# Designing an antibody Fv against ubiquitin-related modifier 1 homolog

Target, ubiquitin-related modifier 1 homolog: MKITIELSGGLEILFNKEAKHEVELADRTVISLKDLLVYIKDNLIKERPDLFIVDGTVRPGILVLVNDCDWELLGGLDHEVQDGDVVVFISTLHGG

Starting Fv, with heavy (HC) and light (LC) chains each numbered sequentially: VH: QVQLVQSGAEVKKPGASVKVSCKASGYNFLIFLINWMRQAPGQGLEWMGWILPSYGVATYADKFQGRVTFTLDTSISTAYMELSRLRSDDTAVYYCARSGKSRYGGFYWGQGTLVTVSS VL: DVVMTQSPLSLPVTLGQPASISCRSSQSLVDSGGKNDLHWYLQKPGQSPQLLIYLASNRASGVPDRFSGSGSGTDFTLKISRVEAEDVGVYYCMQRFRLRPTFGQGTKLEIK

Computed backbone of the complex, before any changes:
């Protein structure tokens, strides 16, 4: 499956200033947001993962949108991200 | 059926403010971003920003930062855009637009609200 | 924010002839997977904008195959192989990276 990760509000700094990432996951058609966060921590983030992920979820003050929809209303960490989805992480500490 | 219905046309003097409403129906208002865009007569589209109704968090385009405010009344599924310190070059049709289910599937547009700024 | 620049801004075309519209972005729109976050819209007179092309080269549902998109990075092109009367309107390139869409100035296509 292929999904797009976008980072905004200064979060891209933690990823060597790369704000857009395409993730290809072989042999699967869905991934939970919980498992996606683990993948991002282990494979994409370059520094200071504690500023992005705390206690198995995003740090407070980070918005998570799946195809422009608020993740909490989709089921939060249990939401199944689909092939072709765009997941956006936005820090609200600096505005936009 | 997703529908966005905007308030009627307005005439304002320079220096005033305008507040345009956008009433949503046919979906859960809290779930999707509401974008605001404008189009001056004979000109192209400009994105002004968006608001996420579930959190009440707004992001503004750099050009409009400091002059525009997005607000909500979630009890009536309505978003508002207020533009202050109006100038003659703020004369435009203002649109609200909901994002589609797919990032690349386009927008659902309101019918537009003409705001005329003249002395 | 990303600045999108179109040319030409006015495009008179004879029916049945080809048309070409260029779009340049102030920064690269290609991602690490090779996808270009560049999209083309047509706004017909009195209508809201309609999606024509997404991700630089993919036609939206219901769009005739006479429309094609190409380009990568910062330079993109929309082509119409044979212009028809229904193609009249304003064409926009648009990017939507990080949920901050910006549009080109628009290209008004007219039948001469």
């Amino acid at each position: 499956m292929k999904i797009t990760i976008e980072l905004s509000g200064g979060l891209e700094i933690l990823f060597n200033k790369e704000a857009k990432h395409e993730v290809e996951l072989a042999d699967r058609t869905v991934i939970s947001l919980k498992d996606l966060l683990v993948y991002i921590k282990d494979n994409l983030i370059k520094e200071r993962p504690d500023l992005f992920i705390v206690d198995g979820t995003v740090r407070p003050g980070i918005l998570v949108l799946v195809n422009d929809c608020d993740w909490e209303l989709l089921g939060g960490l249990d939401h199944e991200v689909q092939d072709g989805d765009v997941v956006v992480f936005i820090s609200t500490l600096h505005g936009g | 059926q997703v529908q966005l219905v905007q308030s009627g046309a307005e005439v304002k003097k320079p220096g005033a403010s305008v507040k345009v409403s956008c009433k949503a129906s046919g979906y859960n208002f809290l779930i999707f971003l509401i974008n605001w865009m404008r189009q001056a007569p004979g000109q192209g589209l400009e994105w002004m920003g968006w608001i996420l109704p579930s959190y009440g968090v707004a992001t503004y385009a750099d050009k409009f930062q400091g002059r525009v405010t997005f607000t909500l009344d979630t009890s009536i599924s309505t978003a508002y855009m207020e533009l202050s310190r109006l100038r003659s070059d703020d004369t435009a049709v203002y649109y609200c637009a909901r994002s589609g289910k797919s990032r690349y599937g386009g927008f659902y547009w309101g019918q537009g609200t003409l705001v005329t700024v003249s002395s | 924010d990303v600045v999108m620049t179109q040319s030409p801004l006015s495009l008179p075309v004879t029916l049945g002839q080809p048309a070409s519209i260029s779009c340049r972005s102030s920064q690269s729109l290609v991602d690490s997977g090779g996808k270009n976050d560049l999209h083309w819209y047509l706004q017909k007179p009195g209508q809201s904008p309609q999606l024509l092309i997404y991700l630089a080269s993919n036609r939206a549902s219901g769009v005739p195959d006479r429309f094609s998109g190409s380009g990568s990075g910062t330079d993109f092109t929309l082509k119409i192989s044979r212009v028809e009367a229904e193609d009249v309107g304003v064409y926009y390139c648009m990017q939507r990276f990080r949920l901050r869409p910006t549009f080109g100035q628009g290209t008004k296509l007219e039948i001469k």

All structures and binding outcomes here were predicted by computation, and none was measured.

## 1. LC F97Y

The swap LC F97Y, in CDR-L3, sent computed binding down. Phe97 had rested against target Glu6, Ala19 and Lys20, but the tyrosine design could not be placed reliably on the target. The added hydroxyl may have been costly to bury there. The starting design was kept.

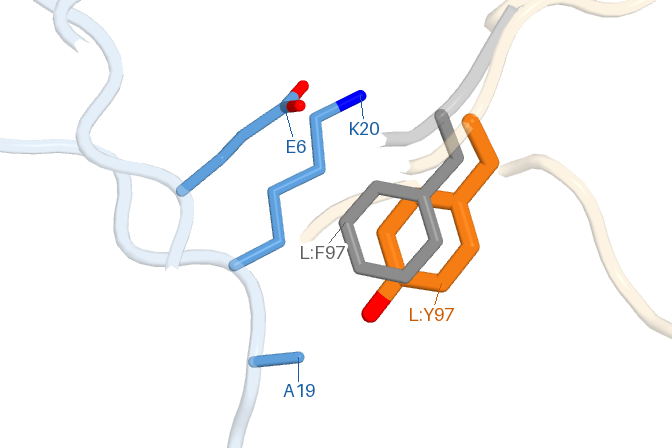
LC F97Y, with the old side chain in gray, the new one in orange, and target Glu6, Ala19 and Lys20 in blue. Each close-up shows one of several predicted models, with close polar atoms joined by dashes; only those that persist from model to model count as bonds in the text.

## 2. HC L30F, HC Y55H and LC R98Q

Together, HC L30F, HC Y55H and LC R98Q left computed binding about level. HC Phe30 leaned on target Leu73, which leucine had only grazed, and HC His55 stayed against target Leu63 while hydrogen bonding to Asp70. LC Gln98, however, gave up arginine's links to target Glu6, Leu7 and Glu12, and LC Phe97 lost some packing. Gains and losses may have cancelled, and none of the swaps was kept.

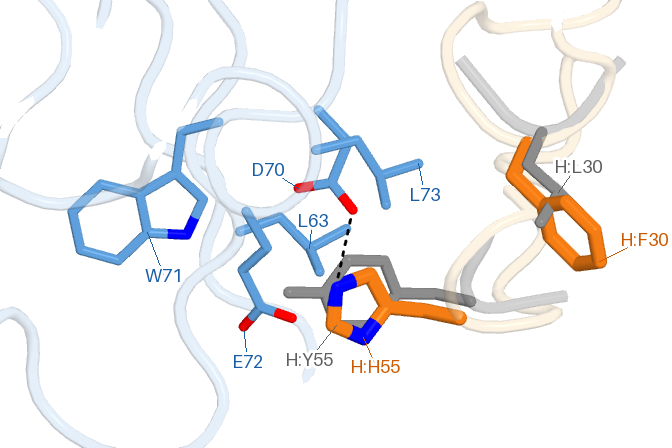
HC Y55H and HC L30F near target Leu63, Asp70 and Leu73.

## 3. HC L33R

Computed binding went down with HC L33R, in CDR-H1. Leu33 had touched target Leu65 and Asp68. Although an aspartate might seem to invite arginine, no dependable arrangement emerged, perhaps because a long, charged side chain fitted poorly beside target Leu65.

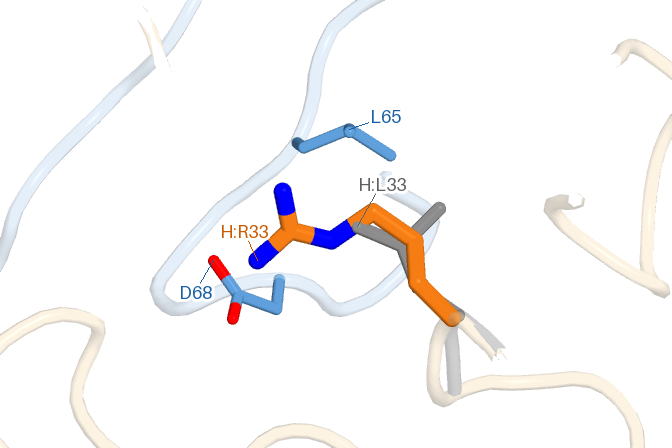
HC L33R laid onto the earlier design's pose, with target Leu65 and Asp68.

## 4. LC G33H

LC G33H, in CDR-L1, lowered computed binding relative to the start. Gly33 had only brushed target Glu22, and the histidine model was too uncertain to interpret. Glycine permits tight turns and takes little room, either of which this loop may have needed.

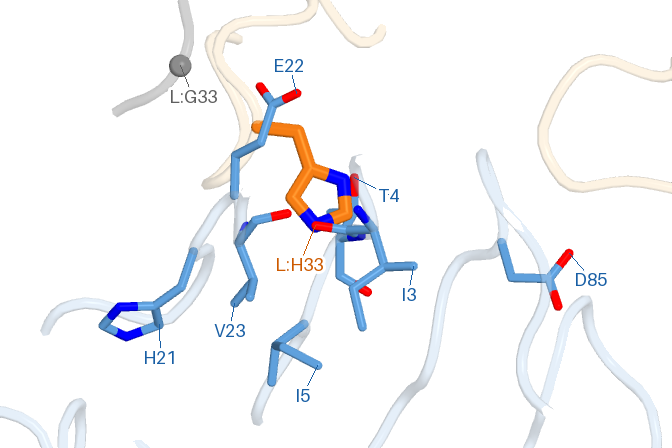
LC G33H laid onto the earlier design's pose, near target Thr4, His21 and Glu22.

## 5. HC F32Y, HC L33I and LC R98L

With HC F32Y, HC L33I and LC R98L, computed binding went up, making this the best design so far. HC Tyr32 kept the contact with target Cys69. HC Ile33 left target Leu65 but gained a backbone-to-backbone hydrogen bond with Asp68. LC Leu98 retained its backbone hydrogen bond to target Glu6, while trading the Leu7 hydrogen bond and Glu12 salt bridge for packing against Glu6 and Ser8. This design alone could not apportion the credit, and all three swaps were carried forward.

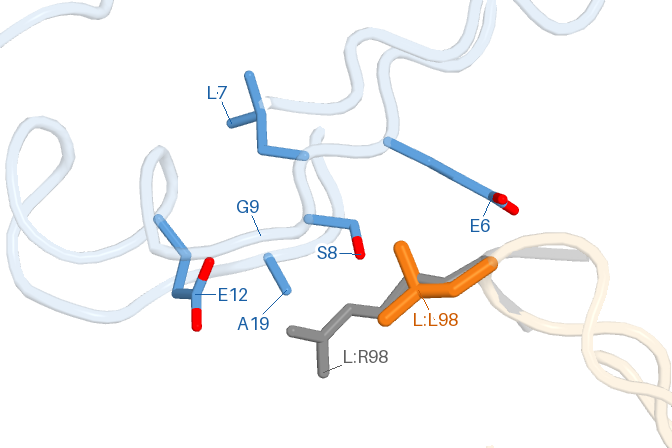
LC R98L among target Glu6, Leu7, Ser8 and Glu12.

## 6. LC L98Y

LC L98Y drove computed binding sharply down. Leucine had fitted against target Glu6 and Ser8, whereas the tyrosine design found no convincing placement. A rigid ring was possibly too bulky for the site, and leucine stayed.

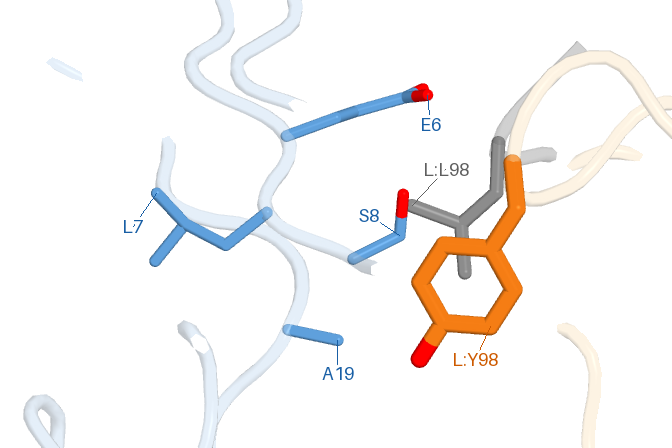
LC L98Y beside target Glu6, Leu7, Ser8 and Ala19.

## 7. HC L52R

A steep fall in computed binding followed HC L52R, in CDR-H2. Leu52 had covered target Leu65 and Asp70, and with arginine the binding geometry became uncertain. Putting a charge over target Leu65 probably cost more than the nearby acid could repay. The swap was dropped.

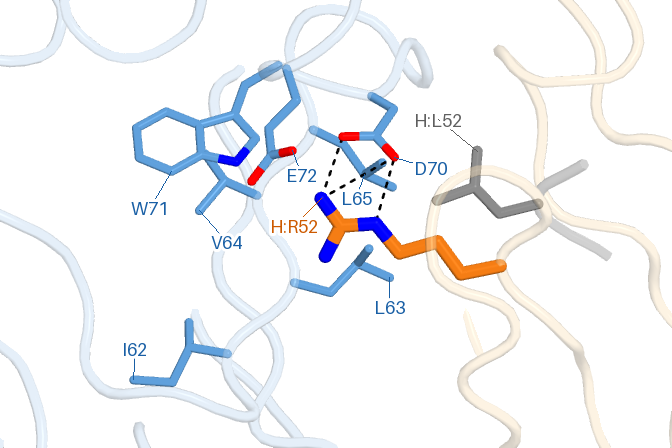
HC L52R near target Leu63, Leu65 and Asp70.

## 8. HC Y32Q, LC K35R and LC L99Y

Computed binding hardly moved when HC Y32Q, LC K35R and LC L99Y were combined. HC Gln32 reached target Asp68 as well as Cys69, and LC Tyr99 reached target Ile90 as well as Val88. LC Arg35 exchanged a hydrogen bond to target Thr4 for a salt bridge with Glu22. Meanwhile, LC Phe97 and Leu98 loosened their hold around target Glu6, possibly offsetting the additions. Design 5 remained the best design so far.

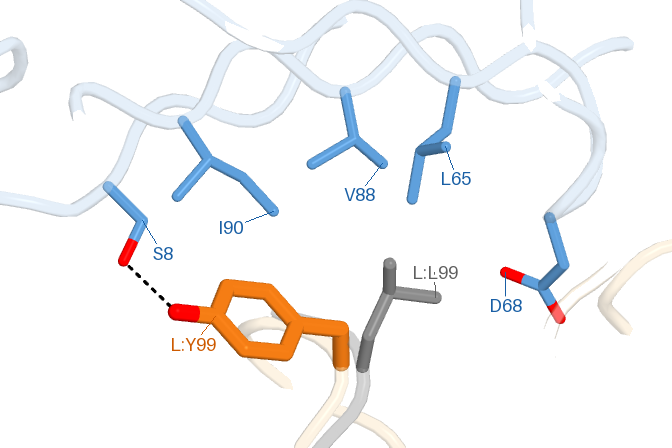
LC L99Y with target Leu65, Asp68, Val88 and Ile90.

## 9. HC Y55R

HC Y55R, in CDR-H2, sent computed binding sharply up. Arginine preserved tyrosine's packing against target Leu63 and Asp70 and added a salt bridge to Asp70. Its hydrocarbon stem can lie along a leucine while its charged tip meets a carboxylate, which likely explained the gain. This became the best design so far.

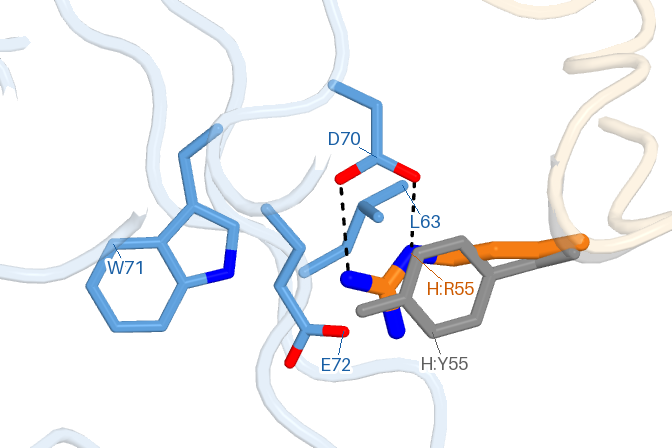
HC Y55R beside target Leu63, Asp70, Trp71 and Glu72.

## 10. HC Y104R

In CDR-H3, HC Y104R brought computed binding down. Tyr104 had lain against target Val86, while arginine found no lasting partner. Elsewhere, LC Val30 gained a backbone hydrogen bond to target Lys20, but LC Asp37 lost its salt bridge to that lysine. Losing the ring's hydrophobic contact was a plausible cause, and tyrosine was retained.

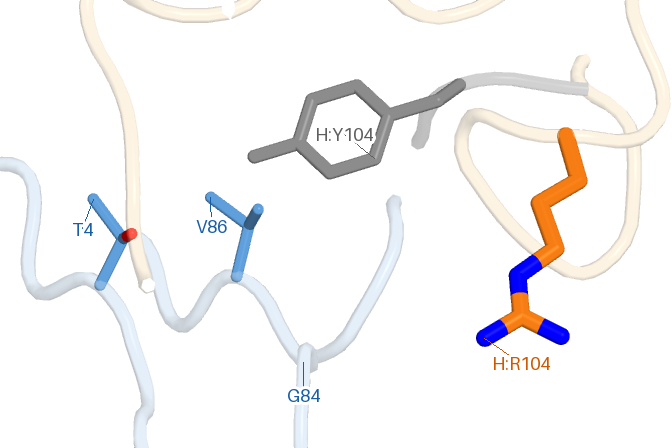
HC Y104R near target Thr4, Gly84 and Val86.

## 11. HC S54Y

Computed binding dropped a long way with HC S54Y, in CDR-H2. Serine had hydrogen bonded to target Asp70, and tyrosine bonded to Glu72 instead. Although CDR-L1 gained hydrogen bonds, HC Ile31 and Ile33 lost their backbone pairing with target Asp70 and Asp68, and HC Tyr32 left target Cys69. The larger residue seemed to pry CDR-H1 away, so serine stayed.

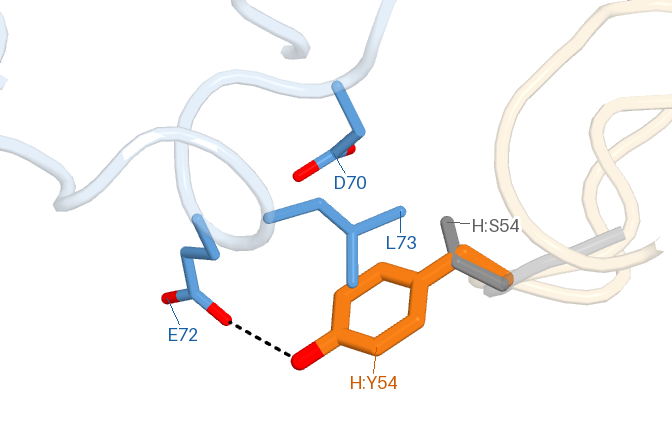
HC S54Y with target Asp70, Glu72 and Leu73.

## 12. LC L99F

LC L99F, in CDR-L3, took computed binding far down and was discarded. Leucine had spanned target Leu65 and Val88. Phenylalanine kept Val88 but met charged Asp68 in place of Leu65, perhaps a poorer match for a nonpolar ring. Size alone was a doubtful explanation, since tyrosine had been tolerated alongside other swaps in design 8.

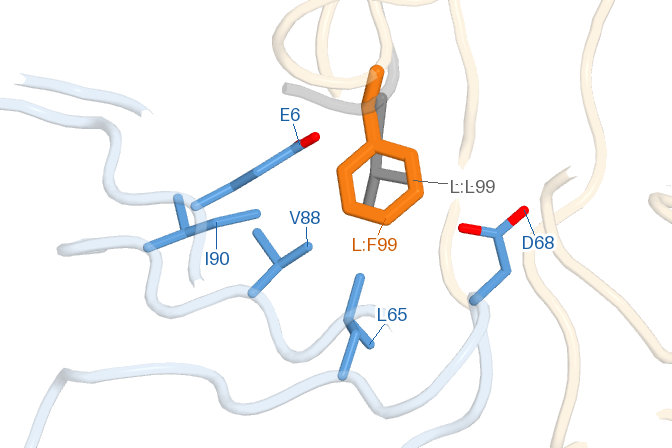
LC L99F among target Leu65, Asp68, Val88 and Ile90.

## 13. HC R55Y, LC G33Y and LC G34Y

Combining HC R55Y, LC G33Y and LC G34Y pushed computed binding steeply down. HC Tyr55 lacked the salt bridge to target Asp70. LC Tyr33 settled against target Glu22, LC Tyr34 made no consistent contact, and LC Asp37 lost its bridge to target Lys20. Undoing the gain of design 9 probably mattered, though the glycine swaps may have contributed. None was kept.

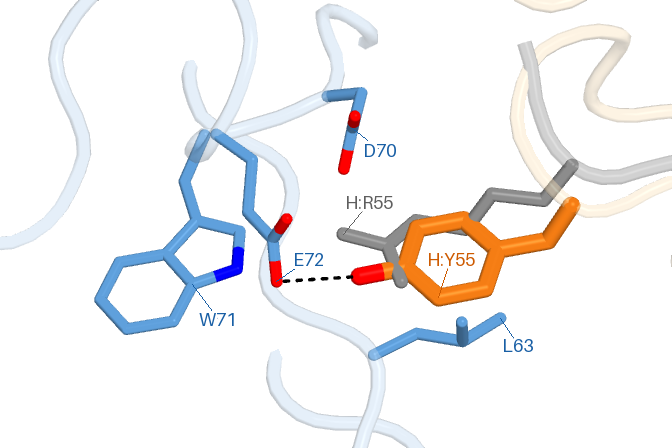
HC R55Y beside target Leu63, Asp70, Trp71 and Glu72.

## 14. LC G33E

With LC G33E, computed binding went down. Glutamate pressed against target Glu22, which glycine had scarcely reached, and the bridge from LC Asp37 to target Lys20 again disappeared. Repulsion between acids may have played a part, but histidine had also lowered computed binding, suggesting a broader preference for glycine. Design 9 was still the best design so far.

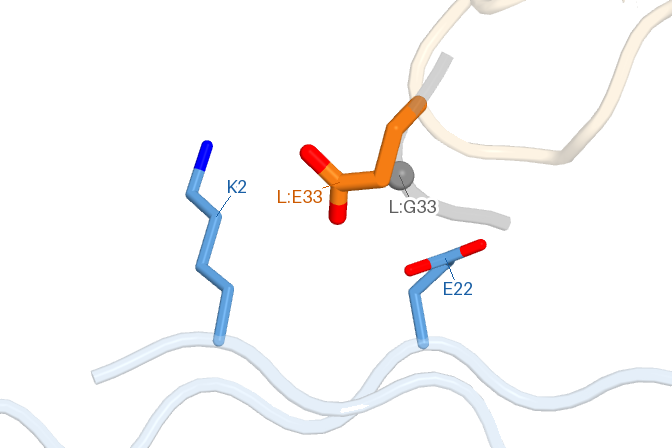
LC G33E near target Lys2 and Glu22.

## 15. LC F97W

Computed binding rose with LC F97W, giving a new best design so far. Of phenylalanine's partners, target Glu6, Ala19 and Lys20, tryptophan kept only Lys20. Neighbouring LC Leu98 picked up target Ala19 but lost its backbone hydrogen bond to Glu6. These contacts did not clearly explain the rise, although the broad indole ring may have covered the lysine better than either smaller ring.

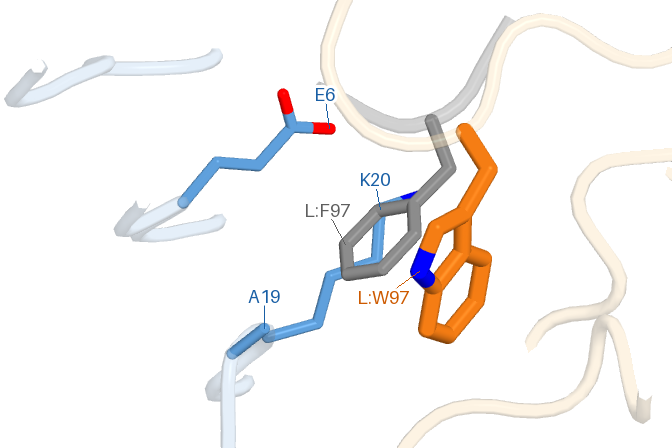
LC F97W with target Glu6, Ala19 and Lys20.

## 16. LC D37Y

The CDR-L1 swap LC D37Y cut computed binding severely. Asp37 had sat near the like charge of target Glu6, but had also formed a salt bridge with Lys20. The tyrosine design yielded no trustworthy complex, so the missing charge or added bulk presumably outweighed any relief from repulsion. Aspartate was retained.

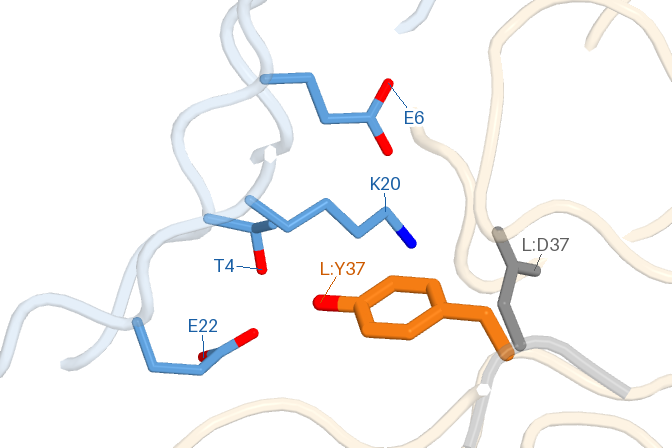
LC D37Y laid onto the earlier design's pose, with target Glu6, Lys20 and Glu22.

## 17. LC S32R

After LC S32R, computed binding was essentially unchanged. Serine's hydrogen bond to the backbone of target Glu22 gave way to packing and a salt bridge with target Glu18. This looked like an even trade, as exposed salt bridges often add little. The swap was not adopted.

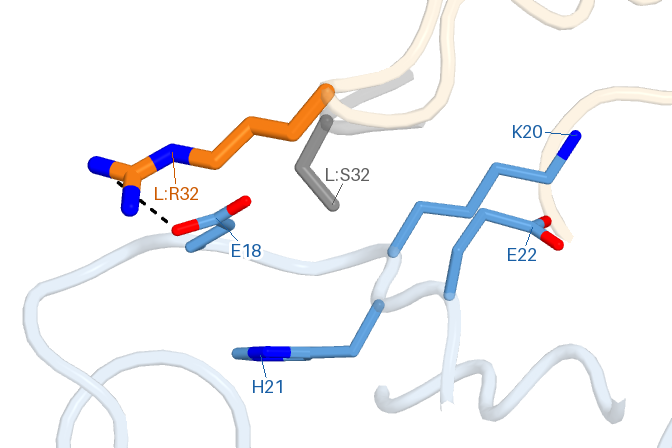
LC S32R near target Glu18, Lys20, His21 and Glu22.

## 18. LC L98R

Restoring the original residue through LC L98R moved computed binding down. Arginine touched target Ser8 and recovered the Glu12 salt bridge, but gave up leucine's packing against Glu6 and Ala19. This isolated one swap from design 5 and favored leucine, at least in this later background, perhaps because close packing was worth more than the bridge.

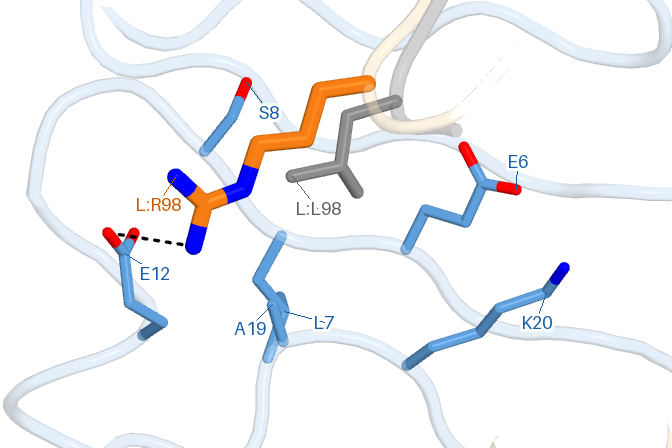
LC L98R among target Glu6, Ser8, Glu12 and Ala19.

## The best design and what the target favors

Design 15 was the best overall, with computed binding far above the start and a confidently predicted interface. It carried HC F32Y, L33I and Y55R, with LC F97W and R98L.

Its sequence: VH: QVQLVQSGAEVKKPGASVKVSCKASGYNFLIYIINWMRQAPGQGLEWMGWILPSRGVATYADKFQGRVTFTLDTSISTAYMELSRLRSDDTAVYYCARSGKSRYGGFYWGQGTLVTVSS VL: DVVMTQSPLSLPVTLGQPASISCRSSQSLVDSGGKNDLHWYLQKPGQSPQLLIYLASNRASGVPDRFSGSGSGTDFTLKISRVEAEDVGVYYCMQRWLLRPTFGQGTKLEIK

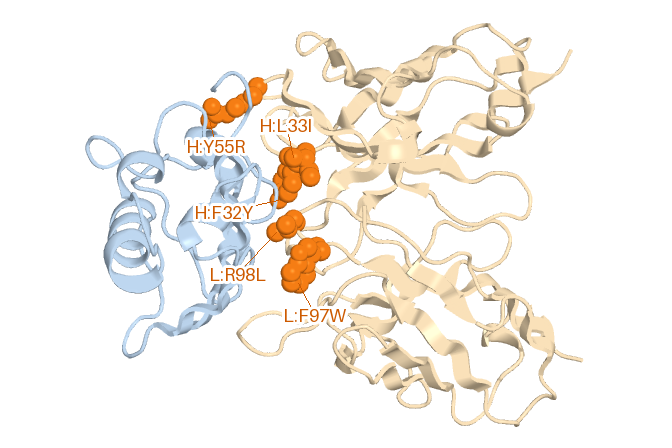
The final complex, with the target in pale blue, the binder in pale orange, and side chains that differ from the start as orange spheres.

On the heavy chain, the predictions favored a close fit along target Asp68 to Asp70. HC Ile31 and Ile33 supplied backbone pairing, small HC Ser54 and Ser99 supplied hydrogen bonds, and HC Arg55 bridged to Asp70, while LC Arg96 bridged to Asp68. Hydrophobic or aromatic side chains covered the adjoining strands: HC Leu52 on target Leu63 and Leu65, HC Trp50 on Ile90, HC Tyr104 on Val86, and LC Leu99 on Val88.

Around target Glu6, Ala19 and Lys20, the predictions favored tryptophan at LC 97, leucine at LC 98 and aspartate at LC 37. HC Arg103 and LC Lys35 paired with target Glu6 and Glu22, respectively.

The predictions disfavored replacing LC Gly33, placing tyrosine at HC 54 or LC 37, 97 or 98, and placing phenylalanine at LC 99. Despite the target's many acidic residues, they also disfavored arginine at HC 33, 52 and 104 and LC 98. Added positive charge raised computed binding only where it reached an acid while preserving the existing packing.